Researcher: The nanobody covers a mostly helical, alanine-rich surface, formed by stretches near the beginning and end of the target, a putative 4-hydroxy-4-methyl-2-oxoglutarate aldolase from Gammaproteobacteria.

Target: MTTESVPVALIDAYRGIAASTIGHVLQEGHIHGLPPLVADVHIVGRVTTAQIHAPDGGVLRDALIASQPGDVLVVANSGEANCACWGELRTIAARIKGLTGVVIDGPVTDVRALRTLGLPIFCSGVSAYTTRPLGEQGTVNVPVTIRGVRVQPGDLLVADDDGIYVLSPQQAGELLARLQSKEAADATRRAELQARLDQLVGS

Starting nanobody: QVQLVETGGGLVQPGGSLRLSCTASGFAFSLFLMTWYRQAPGKQRELVAVILADGSGANYTDSVRGRFTISRDNTKNMVYLQMNSLKPEDTAVYYCNVKGYRSWGQGTQVTVSS

Predicted complex (target, then binder):
């Protein structure tokens, strides 16, 4: 029986699956244009969502409270595009909460601090113009659309330097075997090609 | 905490056989690919074989294809490597591994010599 939320065992199984491997199999669920702030990342987690309307970012406090350790928070924005909703204090709070990472449809701020705090952050850029904690608009843990991709709480998110893929719990379960088969075939081919390359380079 | 324990290595003559075992714990074993690697003295660790989570398929590198067989028992959380027609070049420490975790066991030594 599947649930509305991806089970932990399935999250763990996807730790070995690259975003690009998912991209070989699935056309939908690719969130583009949100590179990691600090390179050399690979995260897998259960999605929790927030919808903000910049410059009102107040709902993000509620989103952090509602999240669980290991979650990836996905923030969609229906307001001003150049308004940063995420900075140092929210990053520290996310680290305390045990979030695996965040995906923000928009800019972030405090980047000197963010680069040292160790939370994977995917975002569109940086801005000194920031949200206010008004709390008059926004929702938590509802379906959102981010860069044309429908994202639901409880989905599986896989993200690395190549991009972000979101899978429903059902897709994650159904596709795991195919993705693992692709990974297995690539692993043996990679080893064979690497051995040939090593011989040519004079190893 | 992921733990991998390899056993079954030993000294064998060329042409002989060995069966390696790996006991795995700390993760949902039946959902993961399992791999065997080996490392000869002074060389980098190299892939030997990969088996799908349900055991329905396996891949091998060219150096071992046709001689080695990887298998698994998901009821016991074990993965095996049956090594036949062993050659001196197969001498190495053999490791099982699970992708996505950076945990390695102590390995098991296989030595092929007359």
């Amino acid at each position: 029986m599947t649930t509305e939320s991806v089970p932990v065992a399935l999250i763990d199984a996807y730790r070995g699956i690259a975003a690009s491997t998912i991209g070989h199999v699935l056309q939908e669920g690719h969130i583009h244009g949100l590179p990691p702030l600090v390179a050399d990342v690979h995260i897998v987690g259960r999605v929790t969502t927030a919808q903000i309307h910049a410059p009102d970012g107040g709902v993000l406090r509620d989103a952090l409270i509602a999240s669980q350790p290991g979650d990836v928070l996905v923030v969609a924005n229906s307001g001003e595009a150049n308004c940063a909703c995420w900075g140092e204090l929210r990053t520290i709070a996310a680290r305390i909460k045990g979030l695996t990472g965040v995906v923000i449809d928009g800019p972030v701020t405090d980047v000197r601090a963010l680069r040292t705090l160790g939370l994977p952050i995917f975002c569109s850029g940086v801005s000194a113009y920031t949200t206010r904690p008004l709390g008059e608009q926004g929702t938590v843990n509802v379906p959102v659309t981010i860069r044309g991709v429908r994202v639901q709480p409880g989905d599986l998110l896989v993200a690395d330097d190549d991009g972000i893929y979101v899978l429903s719990p059902q897709q994650a379960g159904e596709l795991l075997a195919r993705l693992q088969s692709k990974e297995a075939a690539d692993a043996t081919r990679r080893a064979e090609l690497q051995a040939r390359l090593d011989q040519l380079v004079g190893s | 905490q992921v733990q991998l324990v390899e056993t079954g290595g030993g000294l064998v003559q060329p042409g002989g056989s060995l069966r390696l075992s790996c006991t795995a714990s700390g993760f949902a074993f039946s959902l993961f690919l399992m791999t065997w690697y080996r490392q000869a003295p002074g060389k980098q660790r190299e892939l030997v074989a990969v088996i799908l989570a349900d055991g329905s398929g396996a891949n091998y590198t060219d150096s071992v294809r046709g001689r080695f067989t990887i298998s698994r028992d998901n009821t016991k959380n074990m993965v095996y490597l049956q090594m036949n027609s062993l050659k001196p070049e197969d001498t190495a420490v053999y490791y099982c591994n699970v992708k996505g975790y950076r945990s390695w066991g102590q390995g098991t030594q296989v030595t092929v010599s007359s």

Modeller: Every structure and binding outcome here is computed, with no experimental measurement behind it. Numbering runs sequentially along each chain, without an antibody scheme. Mutations are always in the binder, and the residues they contact are the target's.

Researcher: Take F32Y+L33Y+L52F+Y101R. In CDR1, F32 rests on D12 and A13, and L33 on Q180 and A184. CDR2's L52 meets S181, and CDR3's Y101 grazes D12.

Modeller: It scores far below the starting design, with no reliable placement on the target. Larger rings may crowd the helices, but no mutation can be singled out.

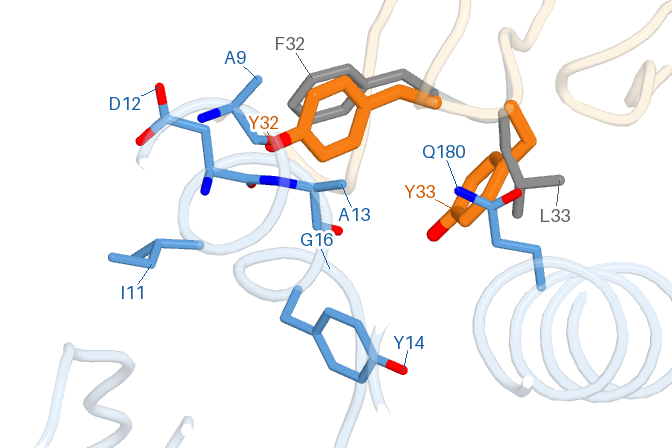
L33Y and F32Y overlaid on the earlier pose near D12, A13 and Q180, with old side chains gray, new ones orange and target residues blue. Only one of the repeated predictions is pictured each time, with dashes for its possible hydrogen bonds; the text counts only contacts that most of the models share.

Researcher: What about A28Q+L33A? CDR1's A28 only brushes A9, while L33 lies against Q180 and A184.

Modeller: The pair is predicted to destabilize the complex, and its position becomes uncertain. Alanine may leave a gap, though the glutamine could also be responsible.

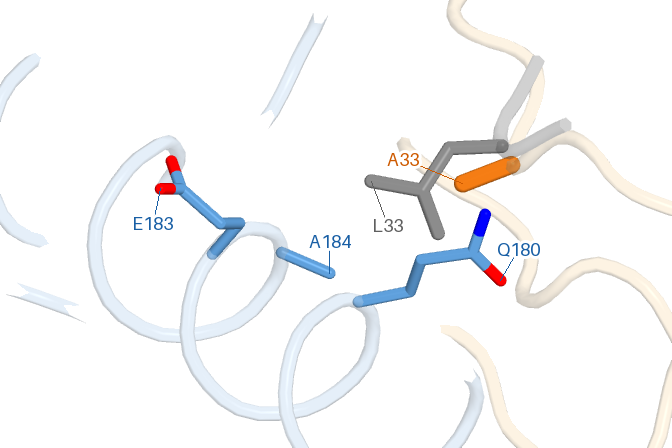
L33A beside Q180, E183 and A184.

Researcher: And N59Y? In CDR2, N59 hydrogen-bonds to the backbone of A184 and touches T188.

Modeller: This scores above the start and becomes the best design so far. Tyrosine gives up the hydrogen bond but covers A184, A185 and T188. Small alanine side chains probably leave room for a ring to lie against the helix.

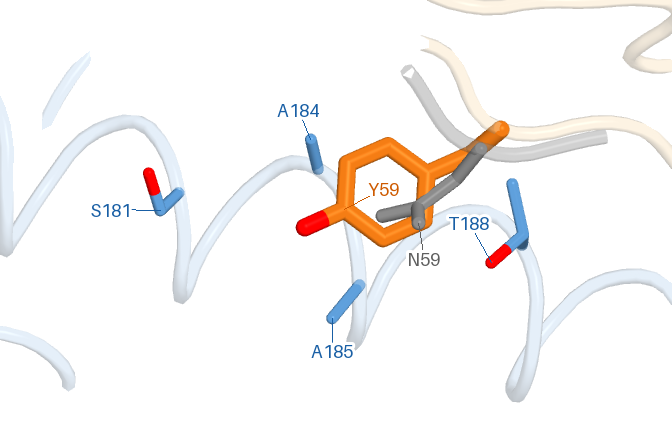
N59Y beside A184, A185 and T188.

Researcher: Then L33N, where the leucine now contacts just Q180?

Modeller: It is predicted to stabilize the complex greatly, and is carried forward with N59Y. Asparagine stays against Q180 and hydrogen-bonds to its backbone, which leucine's side chain cannot do; that likely explains the gain. In the framework, T61 reaches E192 while L47 leaves T188.

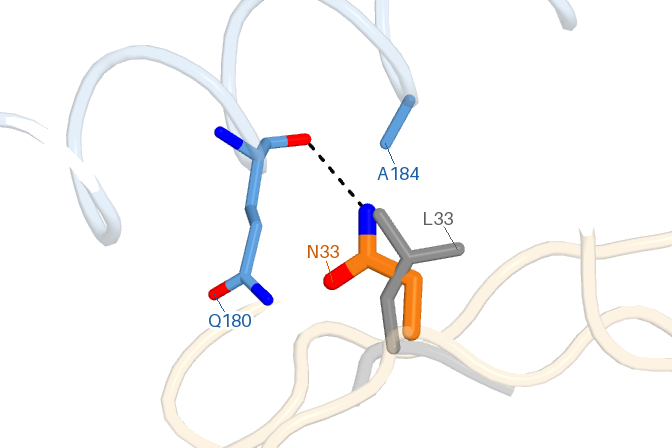
L33N beside Q180 and A184.

Researcher: How does F32Y+V50D+L52V+K99L fare? F32 covers D12 and A13, CDR2's V50 meets A184, and L52 meets S181. CDR3's K99 touches G16 and forms a salt bridge with E183.

Modeller: It falls far below the best design so far, with no dependable pose. Placing a charge against alanine and removing the salt bridge are both plausible costs.

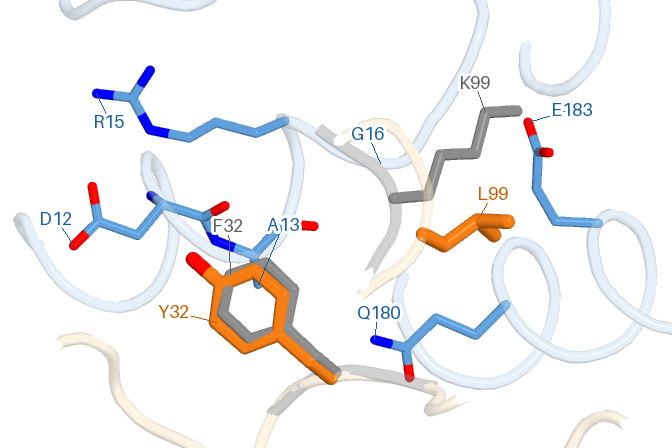
F32Y and K99L overlaid on the earlier pose near D12, G16 and E183.

Researcher: And Y59N+K99L? Y59 covers A184, A185 and T188 and now hydrogen-bonds to S181; K99 pairs with E183.

Modeller: The predicted destabilization is large. The binder shifts, N59 keeps only T188, and Y101 loses its contact with R15. L99 touches E183 and A187 but cannot balance the acid's charge, which may matter alongside the lost ring.

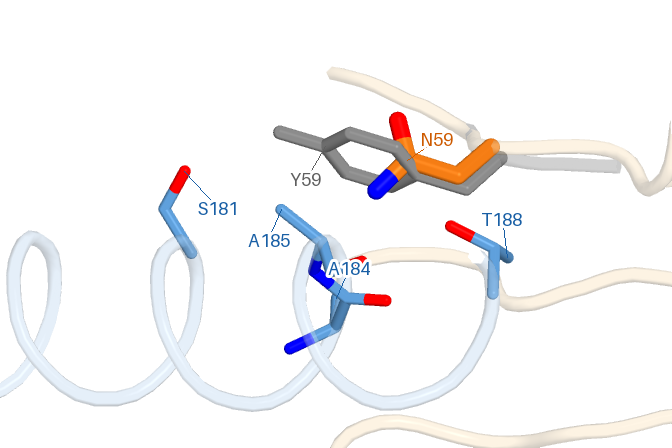
Y59N beside S181, A184, A185 and T188.

Researcher: What does L31A do? This CDR1 leucine sits on A9 and A13, and its backbone hydrogen-bonds to Q180.

Modeller: It scores far below the best design so far and has no trustworthy placement. Alanine retains the backbone, so the likely loss is nonpolar bulk reaching the target's small side chains.

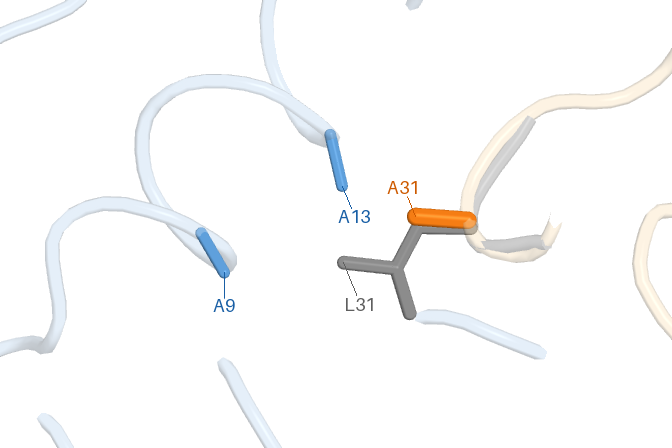
L31A overlaid on the earlier pose near A9 and A13.

Researcher: Consider F32A+N33S+A53V+Y101F. F32 lies on D12 and A13, N33 bonds to Q180's backbone, CDR2's A53 skims Q180, and Y101 leans on R15.

Modeller: Together they are predicted to destabilize the complex severely, leaving the pose unresolved. Serine may be too short for asparagine's hydrogen bond, but the effects are inseparable.

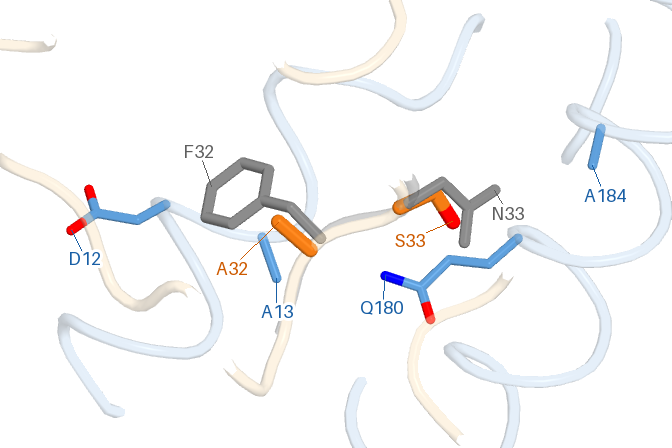
F32A and N33S overlaid on the earlier pose near D12, A13 and Q180.

Researcher: And L52F+A53L+Y59L+G100S? L52 touches S181, Y59 spans S181 to T188, A53 grazes Q180, and CDR3's G100 grazes R15 and G16.

Modeller: This variant scores far below the best design so far, without a credible pose. Added bulk near Q180 and S181 might be hard to accommodate.

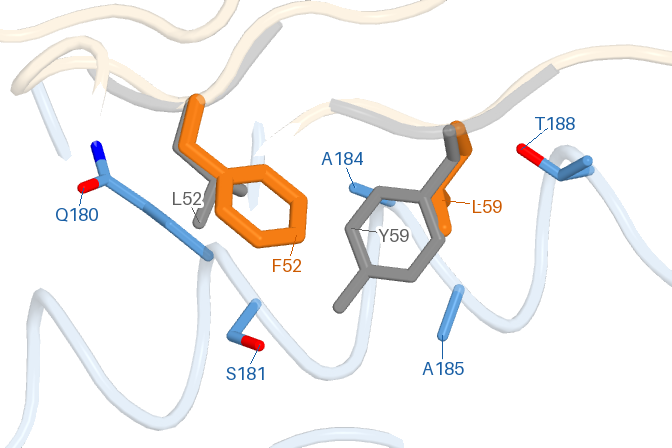
Y59L and L52F overlaid on the earlier pose near S181, A184 and T188.

Researcher: What of F32Y+V50A+Y59S+Y101Q? F32 contacts D12 and A13, V50 contacts A184, Y59 lies along that same helix, and Y101 meets R15.

Modeller: A large destabilization is predicted, and no placement is convincing. Smaller side chains at 50, 59 and 101 probably remove useful packing.

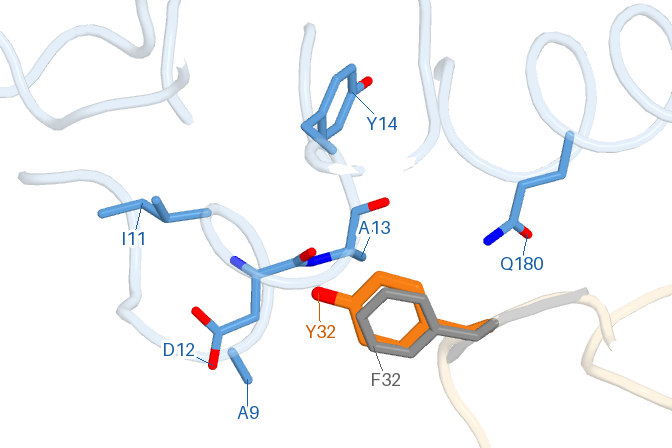
F32Y overlaid on the earlier pose near D12, A13 and Q180.

Researcher: And F32N alone, replacing the ring on D12 and A13?

Modeller: It scores about level with the best design so far and is not kept. N32 only skims D12, A13 and Q180, and Y59 loses its bond to S181. However, A28 settles on A9 and Y101 hydrogen-bonds to D12's backbone, perhaps compensating.

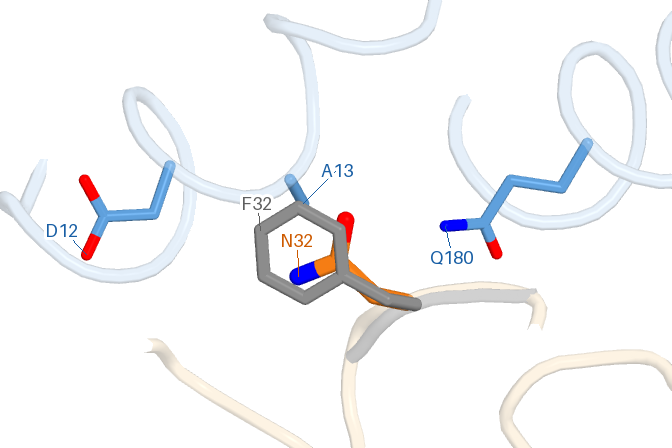
F32N beside D12, A13 and Q180.

Researcher: How about F32H+N33Q? F32 rests on D12 and A13, and N33 bonds to the backbone of Q180.

Modeller: The pair scores far below the best design so far. H32 bonds to D12's backbone and touches A13, but Q33 touches Q180 without the hydrogen bond, and T61 leaves E192. Glutamine's extra carbon may misplace the amide, though histidine could contribute.

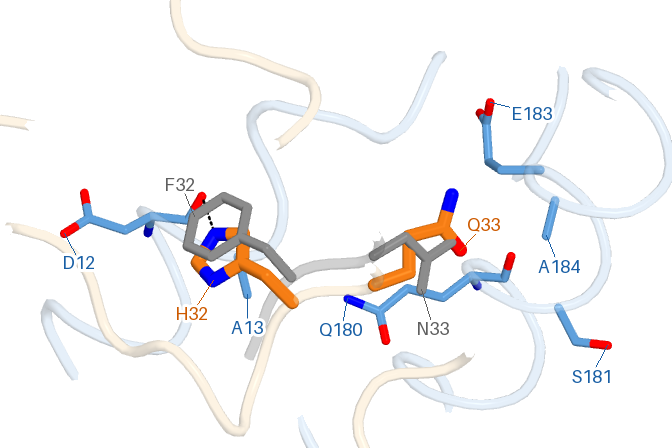
F32H and N33Q beside D12, A13 and Q180.

Researcher: And Y101F, where tyrosine leans on R15?

Modeller: Removing that hydroxyl is predicted to destabilize the complex greatly. F101 makes no lasting contact, while K99 leaves G16 and approaches the like-charged R190. The hydroxyl may help hold CDR3 against this polar patch.

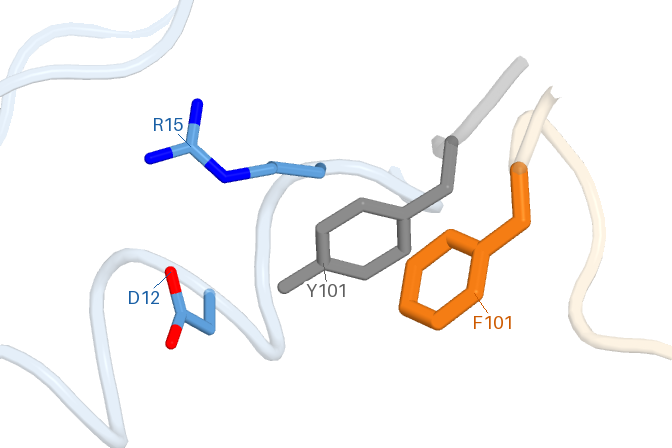
Y101F beside D12 and R15.

Researcher: Take A28I+L31M+A53P+Y59N. A28 has no stable contact, L31 covers A9 and A13, A53 grazes Q180, and Y59 spans S181 to T188.

Modeller: This scores above the best design so far and replaces it. I28 reaches A9, M31 keeps A13 and the backbone bond to Q180, and P53 presses against Q180. N59 touches A184 and T188, and L47 regains T188. The added nonpolar packing may outweigh losing tyrosine, though no mutation is isolated.

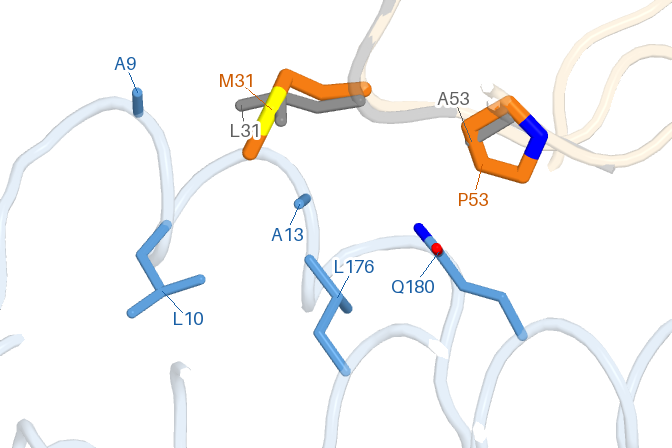
L31M and A53P beside A9, A13 and Q180.

Researcher: What about F32N+R102D? F32 still lies on D12 and A13, and CDR3's R102 forms a salt bridge with D40.

Modeller: They are predicted to stabilize the complex, and both are kept. D102 has no persistent contact, but N32 hydrogen-bonds to D12. I28 now touches D12 and bonds to it through its own backbone, and Y101 bonds to D12's backbone. This network may outweigh the lost salt bridge. Since F32N alone was neutral earlier, the gain could depend on R102D or the intervening mutations.

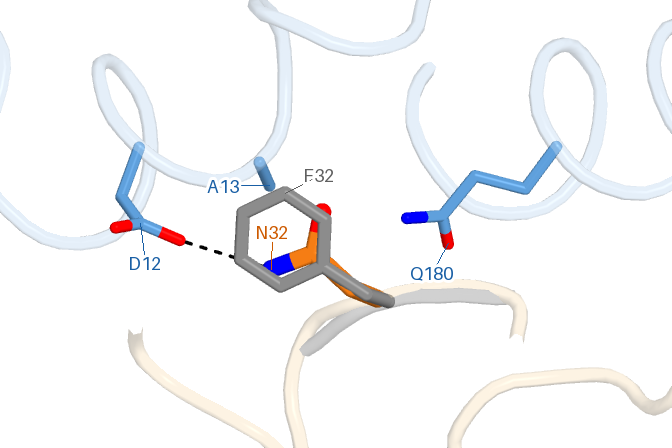
F32N beside D12, A13 and Q180.

Researcher: And N59Y+Y101N? N59 touches A184 and T188, while Y101 leans on R15 and hydrogen-bonds to D12's side chain and backbone.

Modeller: It scores far below the best design so far. Y59 again covers A184, A185 and T188, but N101 loses hold of the target. Tyrosine at 59 helped earlier, so the likelier cause is asparagine falling short of D12 and R15.

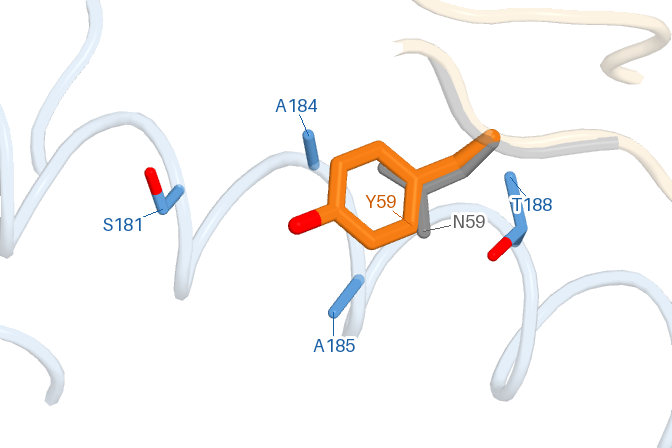
N59Y beside A184, A185 and T188.

Researcher: Which design comes out best overall?

Modeller: The one carrying A28I+L31M+F32N+L33N+A53P+R102D, with position 59 back to asparagine. It scores far above the start, with a confidently predicted interface.

Final nanobody: QVQLVETGGGLVQPGGSLRLSCTASGFIFSMNNMTWYRQAPGKQRELVAVILPDGSGANYTDSVRGRFTISRDNTKNMVYLQMNSLKPEDTAVYYCNVKGYDSWGQGTQVTVSS

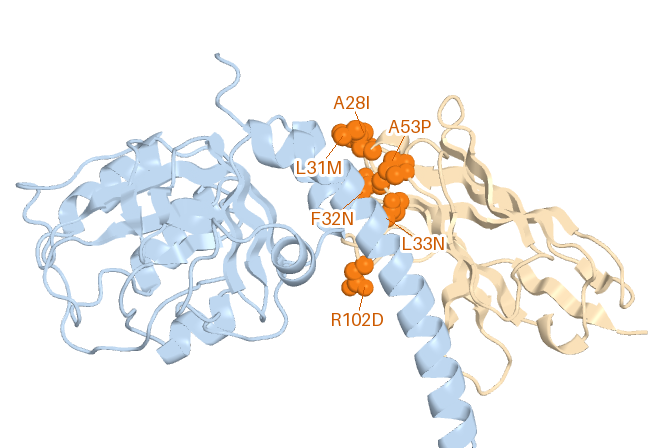
The whole final complex, target pale blue and binder pale orange, with side chains that differ from the start as orange spheres.

Researcher: What does this target want from a binder?

Modeller: The predictions favor nonpolar side chains over its alanines and well-placed hydrogen bonds nearby. The clearest preferences, from single mutations, are asparagine over leucine at binder position 33, facing Q180's backbone; tyrosine at 101, beside D12 and R15; and nonpolar bulk at 31, over A9 and A13, where leucine or methionine serves.

I28, N32 and P53 are favored in combination, around A9, D12 and Q180. Position 59 accepts tyrosine or asparagine against A184 and T188, depending on the other mutations. The best design also retains the binder's L47, V50 and L52 along that helix, and salt bridges from K99 to E183 and framework R65 to E192.

The predictions argue against trimming position 31 to alanine or removing Y101's hydroxyl. Less certainly, since these came with other mutations, they disfavor replacing K99, changing the length of N33, or putting tyrosine at 32.